# Nanobody edits against an Enterobacterales integrase DNA-binding domain-containing protein

Target sequence: METFKFTKAKLESLPPAERGQVEYGDTVVNGLRIRIGTSGVKSFCISRKRNGKFIRAILGRFPDLSIDNARAKALEVLG

Starting nanobody, numbered sequentially along the chain: DVQLQASGGGSVQAGGSLRLSCVASQNISKFLMLGWYRQVPGSQRERVALIFLDDTEYAGSVEGRFTISRDNAKNSIYLQMNNLKPEDSAVYYCRAETRRIYWGQGTQVTVSS

A model of the two together, with the target as the first chain:
Amino acid sequence: METFKFTKAKLESLPPAERGQVEYGDTVVNGLRIRIGTSGVKSFCISRKRNGKFIRAILGRFPDLSIDNARAKALEVLG
Amino acid sequence: DVQLQASGGGSVQAGGSLRLSCVASQNISKFLMLGWYRQVPGSQRERVALIFLDDTEYAGSVEGRFTISRDNAKNSIYLQMNNLKPEDSAVYYCRAETRRIYWGQGTQVTVSS
């Protein structure tokens, strides 16, 4: 999984997935991801391994949920 | 359907410099992300440099010594490697991504003390 510092311009540039879904990680908040499906809908999500299991939760859609707010929500959940 | 040809590797003494080149078979302005990775035998490939839009990111071990750049007119991606160390010895691969991921064939860099 590729990672980069999330910015509005970068997230806007991400194309729809060719198949399934594609995820990228934020370098500012470890565990915050953006997920893009074949429709081009972009969803902020978290993924953390806890006790051998992945915890996955959807935080909201980009751009309706801002990067700053997504980071704040991710920190609240991830502790 | 996109080919990346990496070149510019070789042998150099510690403290020396090399410039890697990667030529794409298509216009590189269409790629979203451009990068250089390296791999030593028995290890996974690690990213050393990334261009995403106008931003660059570097691995901490190479920051200040390596510079990634692009020349859209020449369909080329470069890695300028300065102050080389024996730890930089690896096969270097260029990578391009838009919806699909494309890899170059690799070019060997060997740094002797």

All structures and outcomes here come from computational prediction, and none has been measured in an experiment.

## Leu53→Ile/Arg95→Lys

As a result of Leu53→Ile/Arg95→Lys, predicted affinity drops below that of the starting design, which remains the current lead. In CDR2, Leu53 rests on the target's Ala9 and Lys10, whereas isoleucine reaches only Lys10. In CDR3, Lys95 keeps arginine's salt bridge to target Glu2 but loses its packing there, and the binder's Glu97 now lies near that like charge. Either edit could be responsible.

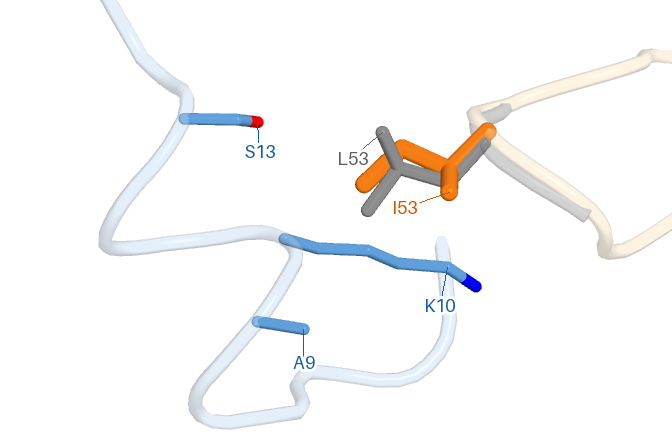
Leu53→Ile beside target Ala9, Lys10 and Ser13, with the old side chain gray, the new one orange and target residues blue. In every panel, a dashed line is a polar contact in that particular model; the text counts only contacts that most of the models share.

## Phe52→Met/Leu53→Ala/Glu97→Arg

It would seem that Phe52→Met/Leu53→Ala/Glu97→Arg leaves predicted affinity higher, and this mutant becomes the current lead. The CDR2 contacts survive, with Met52 against target Phe4, Lys10 and Leu14, and Ala53 against Ala9 and Lys10. In CDR3, Arg97 trades glutamate's hydrogen bond to target Tyr24 for packing on that ring and a salt bridge to Glu2. The binder's Leu32, Met33 and Glu57 gain packing, while its Tyr37 loses a hydrogen bond to target Glu2. Better charge pairing is a plausible cause, although no edit is isolated.

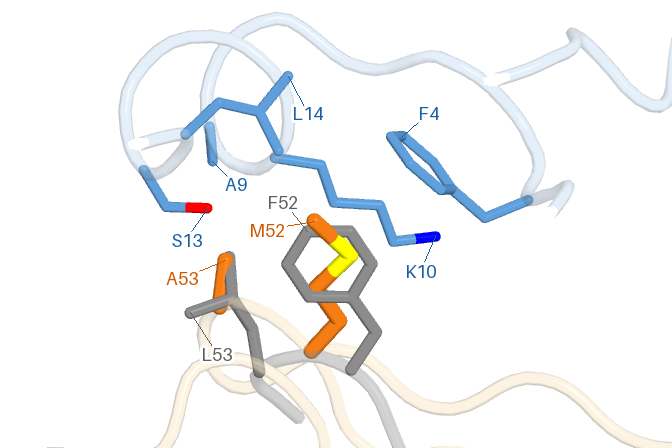
Phe52→Met and Leu53→Ala with target Phe4, Ala9, Lys10, Ser13 and Leu14.

## Glu57→Asp/Arg99→Ile

Glu57→Asp/Arg99→Ile seems to hurt predicted binding badly, and the mutant has no reliable placement on the target. In the current lead, Glu57 of CDR2 lies against target Phe4 and Lys5, hydrogen-bonds to the Lys5 backbone and pairs with Lys10. Arg99 of CDR3 touches target Glu18. Aspartate shortens one side chain and isoleucine removes the other's charge, so both may contribute.

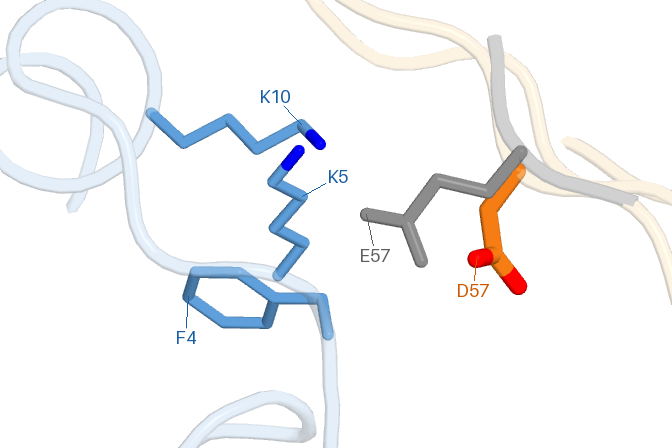
Glu57→Asp near target Phe4, Lys5 and Lys10, overlaid on the current lead's pose.

## Leu50→Asp/Asp55→Tyr/Glu57→Arg

With Leu50→Asp/Asp55→Tyr/Glu57→Arg in place, predicted binding falls steeply, and no dependable complex emerges. These CDR2 edits remove both acids that pair with target Lys10 and put a positive charge in place of one. They also bring an acid to where Leu50 grazes the hydrophobic target Phe4. Disrupted charge pairing probably contributes, and the current lead stands.

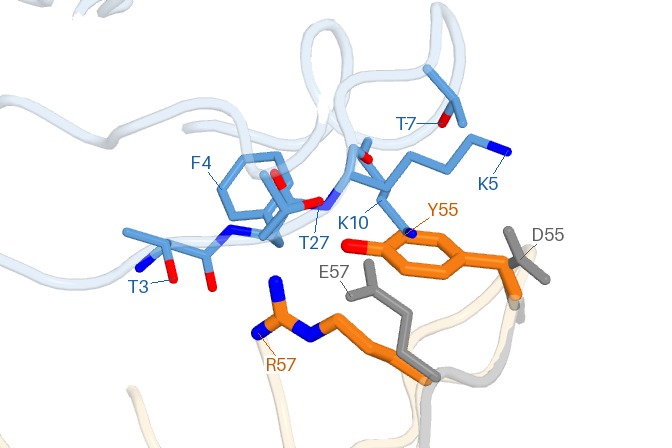
Glu57→Arg and Asp55→Tyr on the current lead's pose, with target residues including Phe4, Lys5 and Lys10.

## Met52→Ile/Asp54→Gly

When Met52→Ile/Asp54→Gly is modeled, the complex is destabilized, so the pair is not kept. Ile52 holds on to target Phe4 and Lys10 but misses Leu14, and neighboring Ala53 loses target Ala9. Position 54, also in CDR2, makes no lasting contact as either residue. Isoleucine branches close to the backbone and may fit less easily than flexible methionine, though this mutant alone cannot separate the edits.

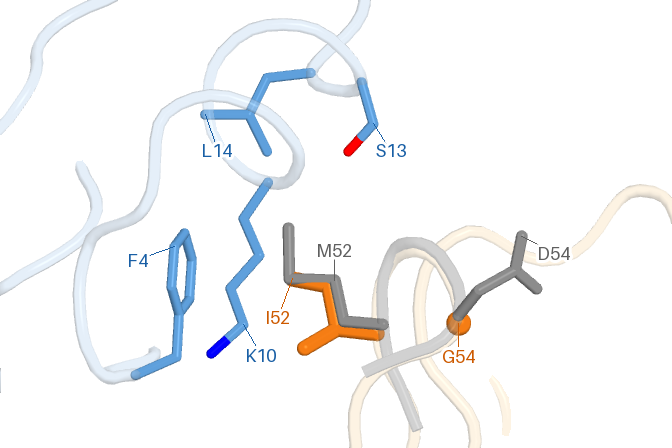
Met52→Ile and Asp54→Gly with target Phe4, Lys10, Ser13 and Leu14.

## Met33→Tyr/Glu57→Trp/Arg99→Tyr

As a result of Met33→Tyr/Glu57→Trp/Arg99→Tyr, much of the predicted affinity is lost, leaving the current lead in place. Met33 of CDR1 fits against target Glu2, Phe4 and Tyr24, where a rigid ring might be crowded. Trp57 cannot replace the salt bridge to target Lys10, and Tyr99 removes a positive charge beside Glu18. The mutant's position is too uncertain to show which matters most.

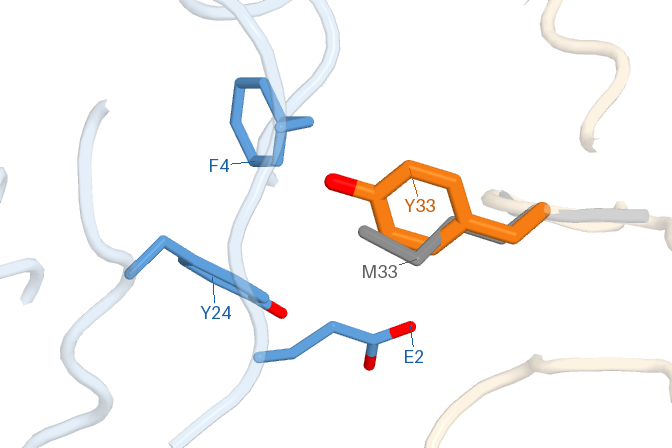
Met33→Tyr near target Glu2, Phe4 and Tyr24, overlaid on the current lead's pose.

## Ala53→Val/Glu57→Thr/Arg95→His

It would seem that Ala53→Val/Glu57→Thr/Arg95→His leaves predicted affinity far lower, with no trustworthy binding geometry, and the edits are dropped. Thr57 lacks the charge that pairs with target Lys10, while the shorter, mostly neutral His95 is a poor substitute for arginine at target Glu2. Val53 adds bulk beside target Ala9 and Lys10. Losing charge pairing at both sites is a likely explanation.

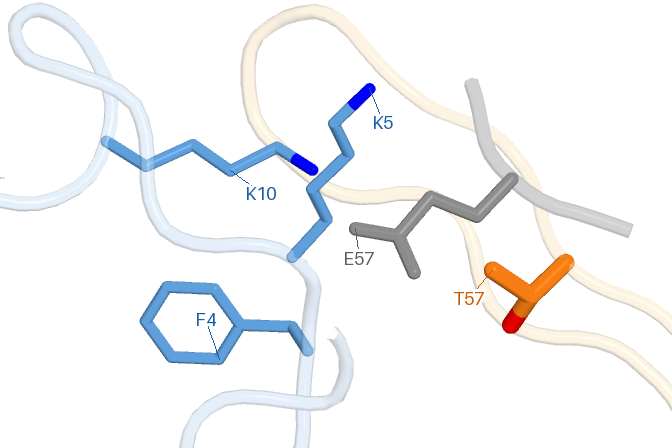
Glu57→Thr with target Phe4, Lys5 and Lys10.

## Met52→Glu

Met52→Glu seems to hurt predicted binding severely on its own, and the mutant finds no convincing pose. The current lead keeps Met52, which nestles among target Phe4, Leu14 and Lys10. Although a lysine is nearby, this spot appears to need a nonpolar side chain, probably because burying a carboxylate against phenylalanine and leucine is costly.

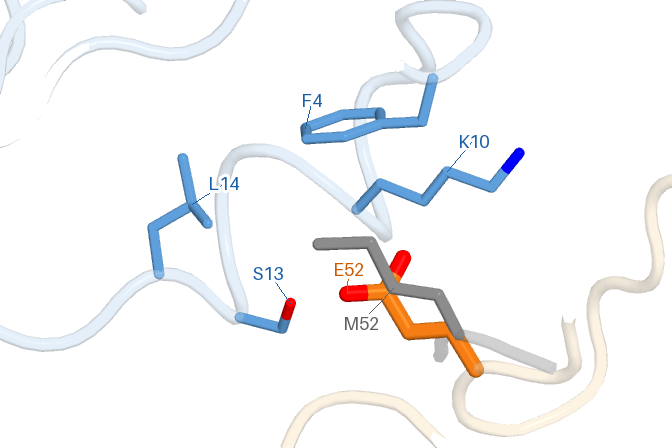
Met52→Glu on the current lead's pose, among target Phe4, Lys10, Ser13 and Leu14.

## Asp54→Gly

With Asp54→Gly in place, predicted binding rises, and this mutant becomes the current lead. The contacts do not explain it, since neither residue steadily touches the target and Met52 even loses target Leu14. Glycine may ease the CDR2 turn. The result also points to Ile52 as the liability in Met52→Ile/Asp54→Gly, for some reason beyond the missing Leu14 contact.

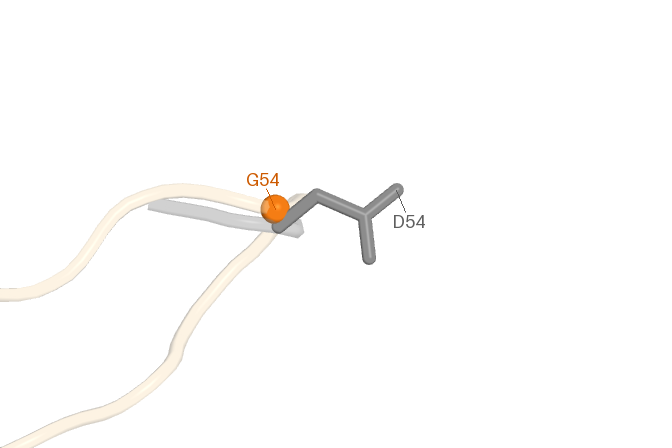
Asp54→Gly, with no target residue close enough to be drawn.

## Ile28→Leu/Arg99→Ile

When Ile28→Leu/Arg99→Ile is modeled, the complex is strongly destabilized, and neither edit is kept. Position 28 in CDR1 has no consistent target contact before or after. In the current lead, Arg99 hydrogen-bonds to the backbone of target Pro16 and touches Glu18. Isoleucine retains only the Glu18 contact, making it the likelier cause.

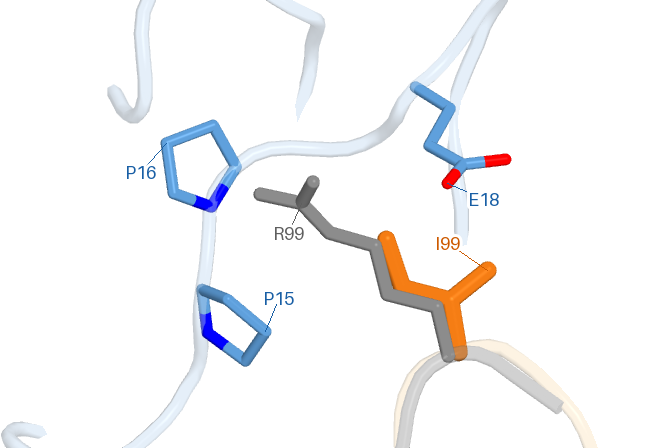
Arg99→Ile with target Pro15, Pro16 and Glu18.

## Arg99→Ile

As a result of Arg99→Ile alone, predicted affinity is again sharply reduced, so the current lead retains arginine. The large loss therefore does not require Leu28. Ile99 still leans on target Glu18, but its side chain can neither donate a hydrogen bond to the Pro16 backbone nor complement the nearby acid. In this loop setting, packing alone appears insufficient.

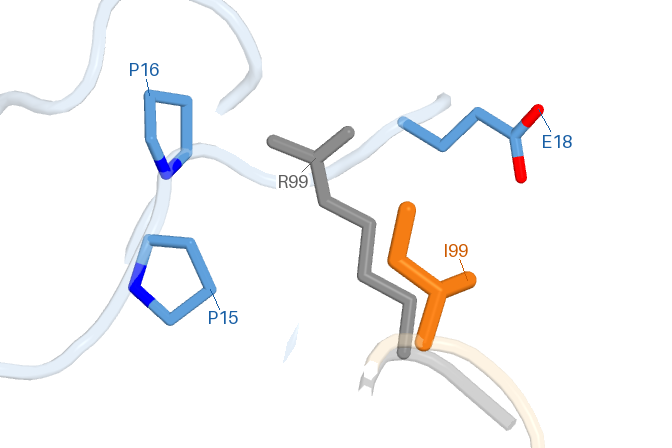
The single edit Arg99→Ile beside target Pro15, Pro16 and Glu18.

## Thr98→Gly/Arg99→Ile

It would seem that Thr98→Gly/Arg99→Ile leaves predicted affinity about where it was, and the current lead is unchanged. Ile99 still lacks the bond to target Pro16 and now only brushes Glu18, while Arg97 gains packing on target Glu2. Position 98 has no persistent contact as either residue, yet glycine offsets the large penalty of Ile99. It may let CDR3 settle differently, which suggests that the need for Arg99 depends on the loop around it.

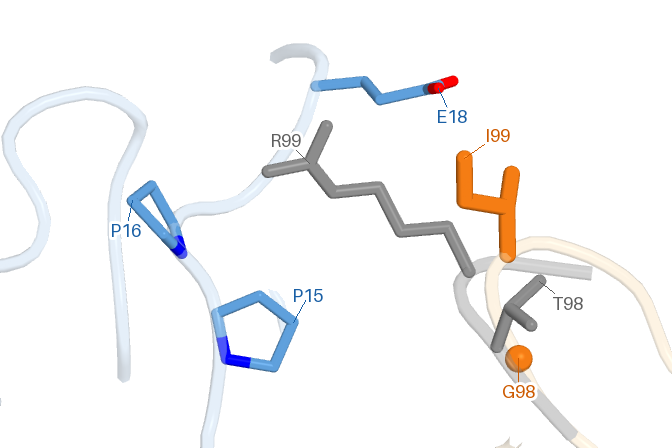
Arg99→Ile and Thr98→Gly with target Pro15, Pro16 and Glu18.

## Arg97→Tyr

Arg97→Tyr seems to hurt predicted binding greatly, leaving no credible docked arrangement, and the current lead keeps Arg97. Tyrosine cannot reproduce its salt bridge to target Glu2, and the ring may fit poorly. The starting design does bind in the model with glutamate here, so shape or the surrounding edits probably matter as well as charge.

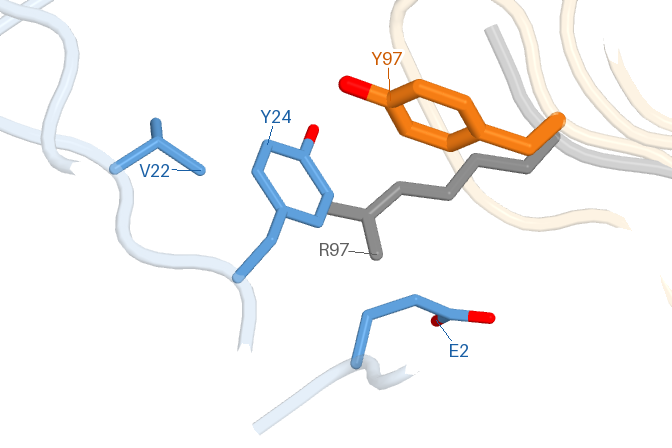
Arg97→Tyr near target Glu2, Val22 and Tyr24, overlaid on the current lead's pose.

## Glu57→Asp

With Glu57→Asp in place, predicted binding falls far below that of the current lead, and the edit is discarded. Aspartate preserves the hydrogen bond to the target's Lys5 backbone and the salt bridge to Lys10, and Met52 regains target Leu14. What disappears is the packing of residue 57 against target Phe4 and Lys5. Glutamate's extra methylene thus seems important even when the charge is conserved.

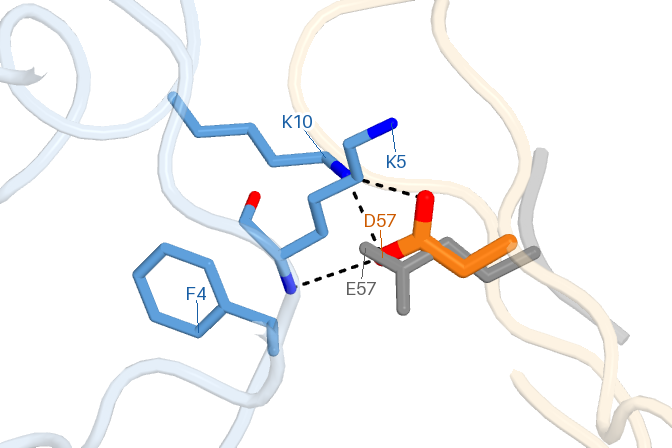
Glu57→Asp with target Phe4, Lys5 and Lys10.

## Leu32→Arg/Glu57→Arg

When Leu32→Arg/Glu57→Arg is modeled, the complex is heavily destabilized and its geometry becomes uncertain, so the current lead stands. Leu32 of CDR1 covers target Ser13, Leu14 and Pro15, a largely nonpolar patch with no acid for arginine to pair with. Arg57 would face the like charge of target Lys10. Since even aspartate at 57 is costly, this mutant says little about position 32 itself.

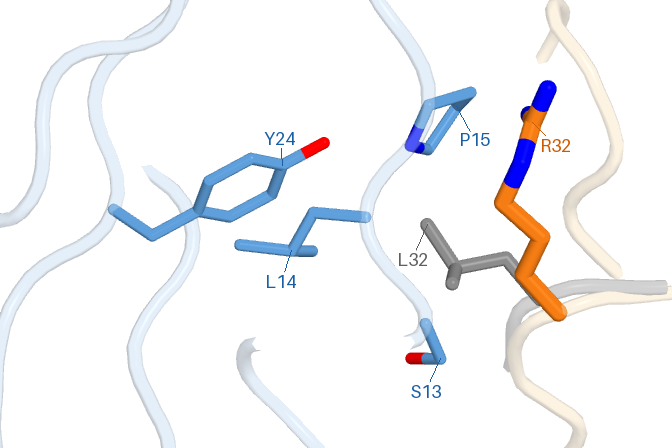
Leu32→Arg on the current lead's pose, with target Ser13, Leu14, Pro15 and Tyr24.

## Leu32→Pro/Thr98→Gly

As a result of Leu32→Pro/Thr98→Gly, predicted affinity is gained, and both edits enter the current lead. Pro32 touches only target Ser13, giving up Leu14 and Pro15, while Gly98 skims Pro15. Elsewhere, Tyr37 regains its hydrogen bond to target Glu2, Met52 returns to Leu14, and Arg97 hydrogen-bonds to Tyr24. Glu57 stops packing on target Lys5, as does Arg99 on Glu18. A stiffer CDR1 and a more pliable CDR3 may seat the nanobody better, but neither edit is tested alone.

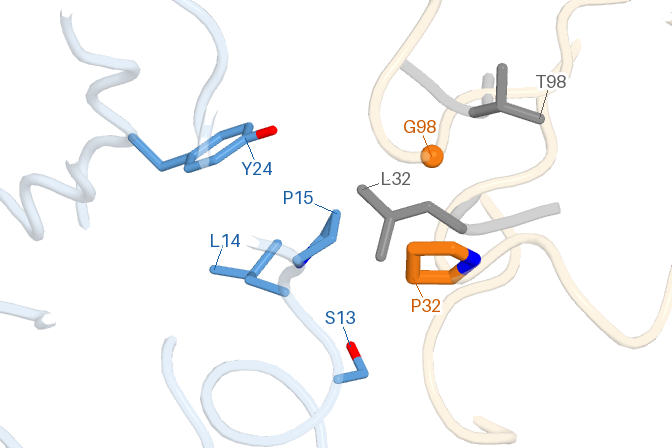
Leu32→Pro and Thr98→Gly with target Ser13, Leu14, Pro15 and Tyr24.

## The final design and what the target wants

The best design overall carries Leu32→Pro/Phe52→Met/Leu53→Ala/Asp54→Gly/Glu97→Arg/Thr98→Gly. Its interface is modeled with confidence, and it is predicted to bind far better than the starting nanobody.

Final sequence: DVQLQASGGGSVQAGGSLRLSCVASQNISKFPMLGWYRQVPGSQRERVALIMAGDTEYAGSVEGRFTISRDNAKNSIYLQMNNLKPEDSAVYYCRARGRRIYWGQGTQVTVSS

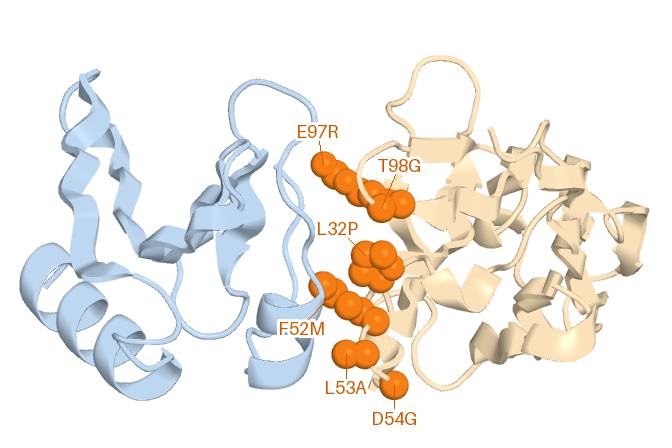
The final complex, with the target pale blue, the binder pale orange and side chains that differ from the start as orange spheres.

The predictions favor opposite charges on either side of a nonpolar center. Target Glu2 pairs with Arg95, Arg97 and framework Arg47, and hydrogen-bonds to framework Tyr37. Target Lys10 pairs with Asp55 and Glu57. Position 57 needs glutamate's length as well as, apparently, its charge, since it also lies against target Phe4, and every mutant that replaces it fares far worse.

Between these sites, the models favor flexible, nonpolar Met52 against target Phe4 and Leu14, with Met33 against Tyr24 and a small Ala53 beside Ala9. At the edge, Pro32 meets target Ser13, Arg99 rests on Pro15 and Arg100 pairs with Glu18. Glycine is favored at 54 and appears useful at 98, probably through loop shape.

The predictions argue against an acid or isoleucine at 52, tyrosine at 97, shortening or reversing the acid at 57, and isoleucine at 99 while threonine remains at 98.